# Reading side-chain substitutions in a glucokinase minibinder

The target was glucokinase from Acidobacteriota, possibly a single domain of it: MIPGNMAEYSIGLDLGGTNLRAAAIDRNGMMLDKISGETEFSAGRDAVLSDIAAAISKMREKHGTTGLAGIGVGVPGFIRMKEGIISGSNNLPFLENVPVRDDLSRRLGTRVILENDANAAALGEKWIGAGRGVDDLVLLTLGTGIGGGIISCGRIVRGCVGMAGEFGHISVVVNGNPCGCGNQGCLEKHASASAVTAMAKLMRLGDGLSSKDVFDLAKTAGETGDKARHIWKVVGEALGMMMAILINTFNFPLYLLSGGMLPAWELFEPHMTRVAKERSFTFRATLTETRIAQATLGNEAGLYGAAYLPWIEQ

The starting design was a 65-residue minibinder: MKESTKKELREALEREAEALNISSINLYASDKKVGKIVRRLFPNLTDEEFEEHMSFAVIVMIEMD

Predicted starting complex, target first:
Amino acid sequence: MIPGNMAEYSIGLDLGGTNLRAAAIDRNGMMLDKISGETEFSAGRDAVLSDIAAAISKMREKHGTTGLAGIGVGVPGFIRMKEGIISGSNNLPFLENVPVRDDLSRRLGTRVILENDANAAALGEKWIGAGRGVDDLVLLTLGTGIGGGIISCGRIVRGCVGMAGEFGHISVVVNGNPCGCGNQGCLEKHASASAVTAMAKLMRLGDGLSSKDVFDLAKTAGETGDKARHIWKVVGEALGMMMAILINTFNFPLYLLSGGMLPAWELFEPHMTRVAKERSFTFRATLTETRIAQATLGNEAGLYGAAYLPWIEQ
Amino acid sequence: MKESTKKELREALEREAEALNISSINLYASDKKVGKIVRRLFPNLTDEEFEEHMSFAVIVMIEMD
């Protein structure tokens, strides 16, 4: 097999909470096939690893082994790259400290490249998304929690134990909301979908409202709409503080936002940009070179990123 | 809520918010403190009435930001 030059596609797999998705994607980023499956966490480690291996094997059988460039797998949690071990994943405690990379590689009879899900999403955006042609960027994923990925000089920044990009746990409010990580004022406690739900409850908008519910309420008149719009203002301001930190730290040309809260962009973005300008000398000095923008691949960014790994890890 | 009740609650919040560090940004701590003010000013509220007063207090906190 002559790697790279003869390869026609790669396989990416994205392991989510209760689901997995796998895709065959060609060298130009064209999706050839995608499958979705369920995996049962409570069935234990071997069952979940078998589900992952089975999904990849099915894709490889359908599209052929000869043209396969490689297999990338995106997972929640941090990757100790030397050992191929997952850590810090609350959703997958049975995989904690398990040599997942080597186990999957053995089951599949070929090398598997393991990566964090937010890093994979950043890589997908770089490959064919909003980051195409950009070698230095940050991605923030705005979901139940806040994830982050950093690409510098075309490469993922992983840190010494795979924990680079923990932007959700950087304080943006001095003496802000308490966080389960032990900190106060974490971005995640002020700007995540979970934070939106908590604010809505405390503002007496309702119990258990999703970020979509709060987005919809922000369109209404009166006190209900005022409260909902204020939540998005708080979200925007917290994100603006983070953008100021990131822009001053990295001086990168591109800072992307993704995740389920993007439909509310017009509600929070003006506040975010205002605060970023107020708080970042670097942003004010580089307005023509620095962009804060929406990611474009949506929930498929991680799949594309996982599939991109074989083409760039050689 | 009566307008006189709204006025009384607004005035109390405007008077006490700075000293008690009440703000819409730090909602967890502020909710508890505002609740104490509401119970002090209006000690005989039903639970439903209390939540109505708290809902108005949130509007005042937003306006004060």

The site combined hydrophobic helical residues (Met199, Leu202, Met203) with Lys227, His230, a loop bearing Arg204, and another running through Val173 and Asn177. The binder covered it with helices 2 and 3 and the loop preceding helix 2. Below, residues numbered up to 65 belong to the binder, and higher numbers to the target.

All structures and binding outcomes here were computed, not measured. Each variant was built on and compared with the template, the best design up to that point.

## The binder's helices and the loop beside them

The thing to know about Ile62Lys, in helix 3, is that it was predicted to weaken the interaction greatly. Ile62 had rested against target Lys227 and His230, and the variant could not be placed reliably. A positive charge beside Lys227 was plausibly a poor trade for hydrophobic packing.

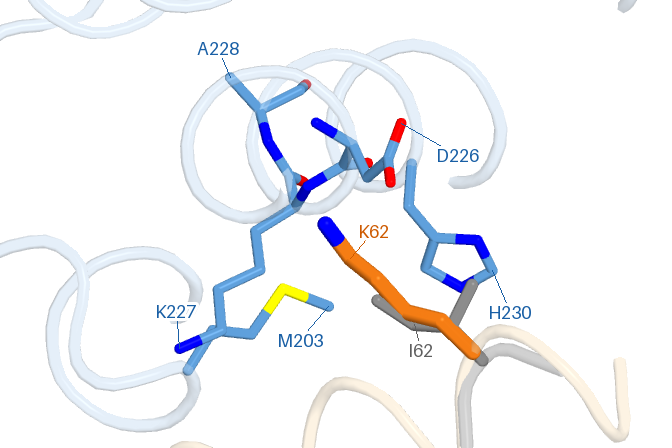
Ile62Lys is overlaid on the template's pose near target Lys227 and His230, with the old side chain gray, the new one orange and target residues blue. Here and below, any dashes link polar atoms that lie close in one sampled model; a bond that most other predictions lack is treated as absent in the text.

Against the template, Asp31Glu with Ser55Pro lost heavily on predicted binding. Asp31, in helix 2, had formed a salt bridge with target Arg204, while Ser55, in helix 3, had hydrogen-bonded to Lys227. No dependable complex emerged. Proline lacks serine's hydroxyl and tends to disrupt helices, but its effect could not be separated from that of the longer acid.

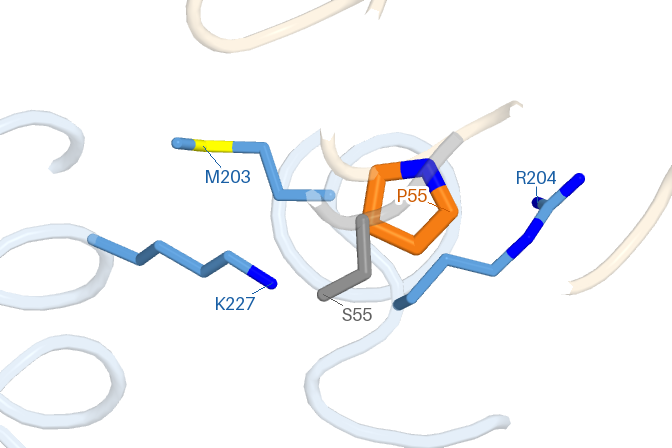
Ser55Pro is shown with target Met203, Arg204 and Lys227.

As I read the prediction, Glu51Val was a large loss for binding. Glu51 had reached from helix 3 to form a salt bridge with target Arg204. The variant's placement was uncertain, but short, uncharged valine cannot make that pairing, which suggested that the bridge mattered.

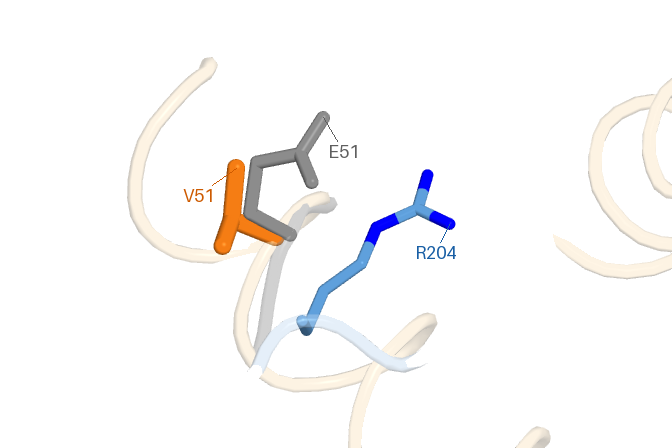
Glu51Val is overlaid on the template's pose beside target Arg204.

When it came to Asn26Lys, modelled binding got much worse. This loop asparagine had only grazed target Asn175, Gly176 and Asn177, and the variant had no clear binding mode. Such light contacts did not explain so large a drop.

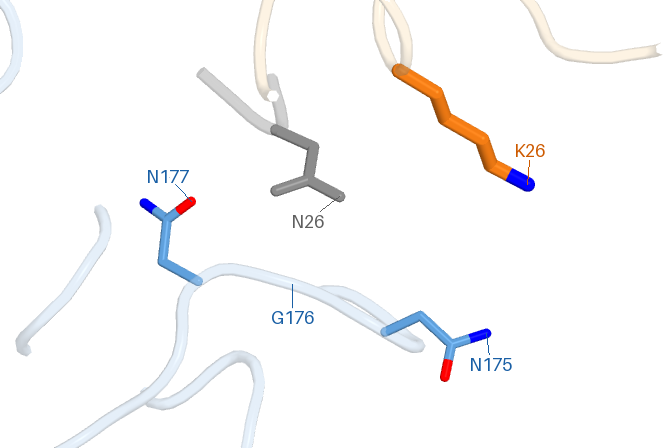
Asn26Lys is overlaid on the template's pose near target Asn175, Gly176 and Asn177.

The binder carrying Ser55Tyr fell far short of the template in predicted binding. Serine had fitted against target Arg204 while hydrogen-bonding to Lys227, and tyrosine yielded no convincing arrangement. Together with the proline variant, this suggested a position suited to a small, polar residue.

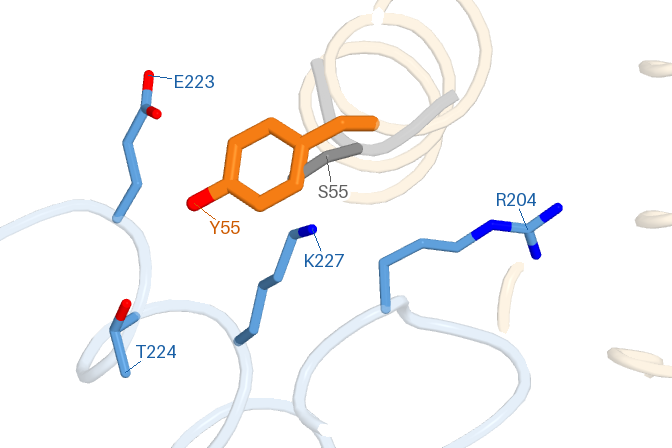
Ser55Tyr is shown among target Arg204, Glu223, Thr224 and Lys227.

## Around the start of helix 2 and across to helix 3

Ile25Tyr, in the loop, was predicted to favor complex formation strongly. Isoleucine had touched target Val173. Tyrosine instead lay against His230, Val234 and Glu237 and hydrogen-bonded to Glu237, while binder Tyr28 gained a hydrogen bond to target Lys189. A broad ring tipped with a hydroxyl apparently suited a helical surface where a hydrophobic residue adjoined an acid. This variant replaced the starting design as the template.

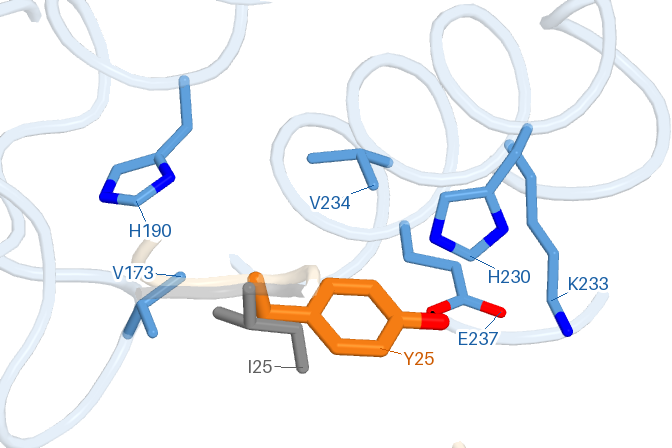
Ile25Tyr is shown with target Val173, His230, Val234 and Glu237.

The main point about Glu51Arg with Val58Glu is that the pair sharply weakened the computed interaction. Glu51 had paired with target Arg204, and Val58 had nestled against Met203 and Lys227. With no trustworthy model of the new complex, two causes remained plausible: arginine facing a like charge, and an acid pressed against methionine. Neither substitution was kept.

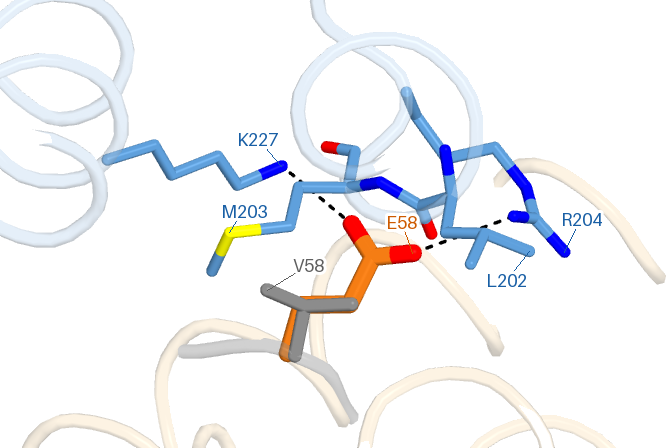
Val58Glu is shown with target Leu202, Met203, Arg204 and Lys227.

Set against the template, Leu27Ile won on predicted binding by a wide margin. This helix 2 residue kept its backbone hydrogen bond to target Asn177 and its packing against Leu202 and Met203, but left Met199. Elsewhere, binder Asp65 gained packing and a hydrogen bond with His230, Ser24 stopped packing there, and Asn26 lost a hydrogen bond to the Asn175 backbone. Isoleucine's different branching may have reseated the binder, though these mixed changes did not clearly explain the gain. Ile27 joined Tyr25 in the template.

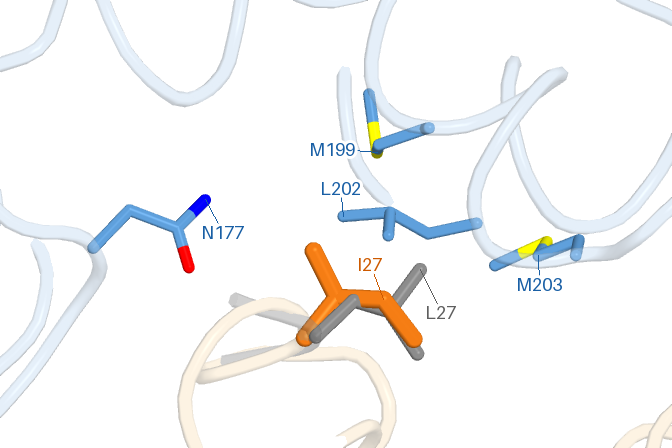
Leu27Ile is shown with target Asn177, Met199, Leu202 and Met203.

The way I see it, Ser24Leu with Met54Asp was a major loss for modelled binding. Ser24 had hydrogen-bonded to target His230, and Met54 had lain against Arg204. The variant found no reliable position. Leucine lacks the hydroxyl, and aspartate offers little packing surface despite a charge that complements arginine, so either could have been responsible.

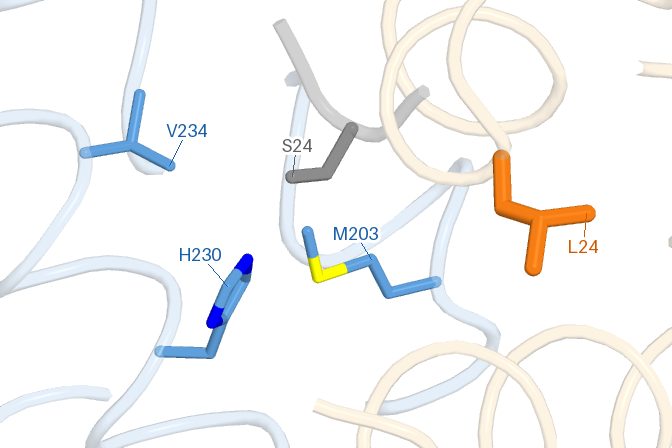
Ser24Leu is overlaid on the template's pose near target Met203, His230 and Val234.

As for Tyr25Leu with Ile59Thr, predicted binding became far poorer. Leu25 still touched target Val234 but no longer engaged Glu237, while Thr59 only brushed Glu223 and Lys227, where isoleucine had packed. Hydrogen bonds from Ile27 to Asn177, Tyr28 to Lys189 and Asp65 to His230 also vanished, although some earlier contacts returned. Both smaller side chains gave up contact, so the cost could not be assigned to one.

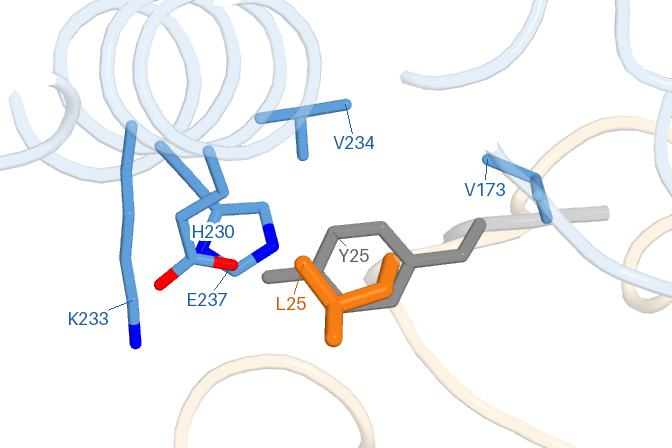
Tyr25Leu is shown with target His230, Val234 and Glu237.

The binder carrying Tyr25Arg and Tyr28Val greatly underperformed the template in computed binding. Arg25 formed a salt bridge with target Glu237 and a backbone hydrogen bond to His190, but sat near positively charged Lys233. Val28 retained Asn177 and Leu202 as partners, adding a backbone hydrogen bond to the former, while losing Pro178 and Lys189. Repulsion, the missing rings or both may have outweighed the new contacts.

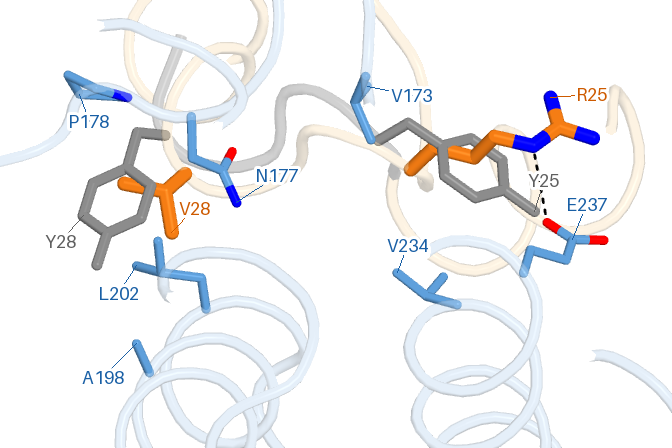
Tyr25Arg and Tyr28Val are shown with target Asn177, Pro178, Leu202, Val234 and Glu237.

## The target's loops

Asp31Tyr with Glu51Asp was expected to disfavor complex formation severely. Both original acids had formed salt bridges with target Arg204, and the variant could not be positioned with confidence. Tyrosine removed a charge and aspartate shortened the remaining acid's reach, probably loosening the hold on that arginine.

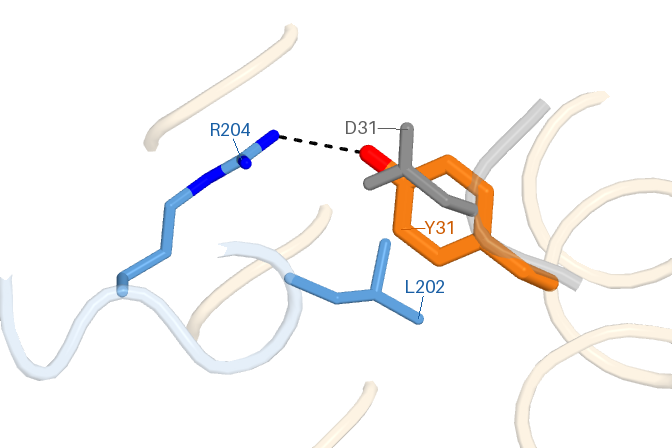
Asp31Tyr is shown beside target Leu202 and Arg204.

The thing to know about Ala29Gln, in helix 2, is that it left the predicted interaction about the same. Alanine had no consistent target partner, whereas glutamine hydrogen-bonded to the Gly176 backbone. That bond may merely have replaced one made to water. The template kept Ala29.

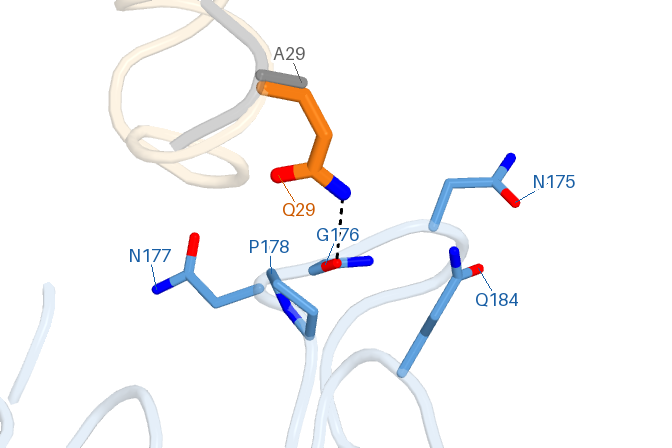
Ala29Gln is shown with target Asn175, Gly176, Asn177 and Pro178.

## The target helix bearing His230 and Glu237

Against the template, Tyr25Lys lost by a wide margin in modelled binding. Lysine formed a salt bridge with target Glu237 but gave up the ring's packing against Val234 and Glu237. Contacts elsewhere shifted as they had with Tyr25Leu and Ile59Thr. Charge pairing alone seemed unable to replace tyrosine's combination of packing and hydrogen bonding.

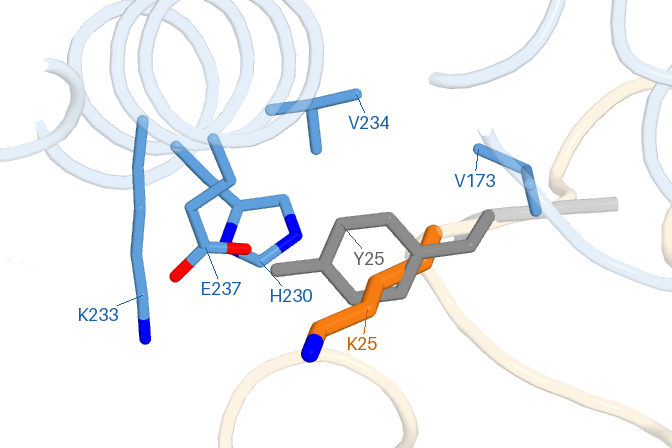
Tyr25Lys is shown with target Lys233, Val234 and Glu237.

To my eye, Ile62Asn was a steep loss for predicted binding. Asparagine stayed against target His230 and added a hydrogen bond to it, but lost isoleucine's packing against Lys227. With lysine also faring poorly here, the position appeared to prefer a hydrophobic side chain.

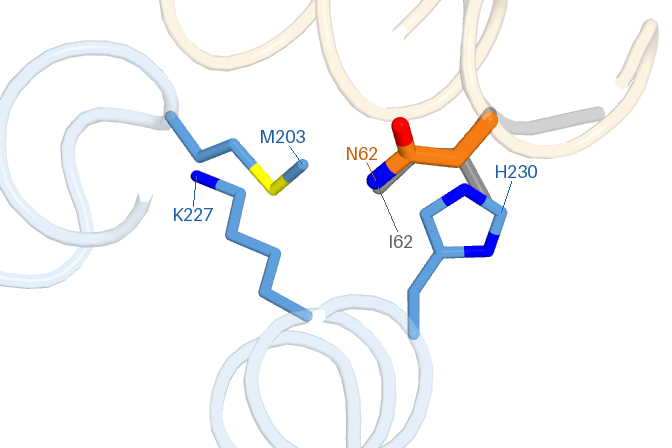
Ile62Asn is shown with target Met203, Lys227 and His230.

When it came to Ser24Thr with Asp65Glu, predicted binding got better. Thr24 kept the hydrogen bond to target His230 and added packing against it, plausibly through its extra methyl group. Glu65, at the binder's C-terminus, kept its own hydrogen bond to His230 but no longer packed there. Neither substitution was tested alone, and both entered the template.

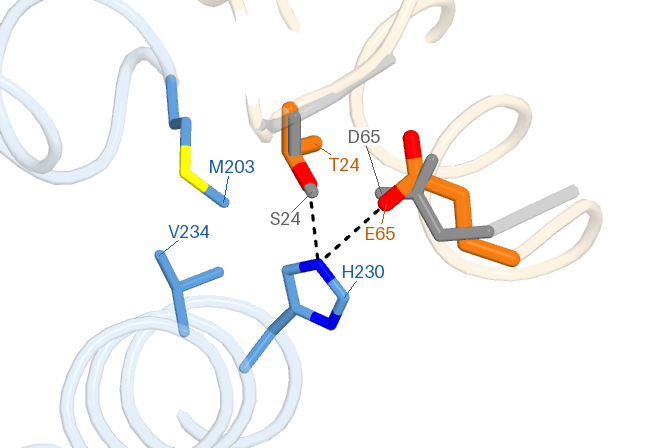
Ser24Thr and Asp65Glu are shown with target Met203, His230 and Val234.

## The whole interface

The best design carried Ser24Thr, Ile25Tyr, Leu27Ile and Asp65Glu. Its interface was modelled with confidence, and its predicted binding far surpassed that of the start.

Its sequence was: MKESTKKELREALEREAEALNISTYNIYASDKKVGKIVRRLFPNLTDEEFEEHMSFAVIVMIEME

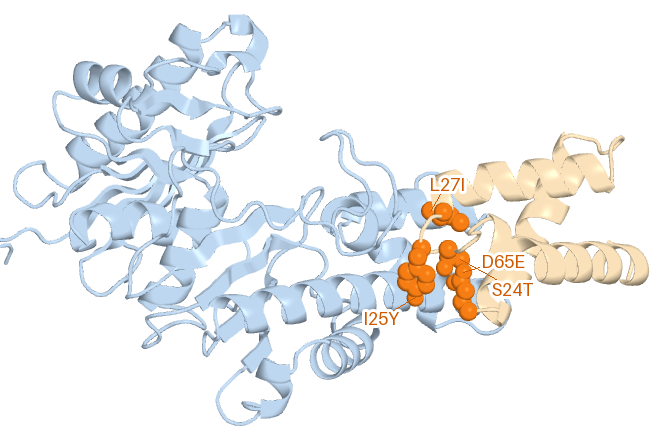
The final complex is shown with the target pale blue, the binder pale orange, and the Ser24Thr, Ile25Tyr, Leu27Ile and Asp65Glu side chains as orange spheres.

The predictions favored a hydrophobic center, with binder Ile27, Val58 and Ile62 around target Met203, and Ile59 against Glu223 and Lys227. Around target Arg204, they favored the acids Asp31 and Glu51, with Met54 and a small, polar Ser55 alongside. Tyrosines at binder positions 25 and 28 combined packing with hydrogen bonds to Glu237 and Lys189, respectively, while Thr24 and Glu65 supplied polar partners for His230.

The predictions disfavored variants that disturbed the acids facing Arg204, put polar or charged groups in the hydrophobic center, replaced Tyr25, placed lysine at position 26, or put bulk or proline at position 55. A new hydrogen bond or salt bridge did not by itself improve computed binding, especially when it came at the cost of packing.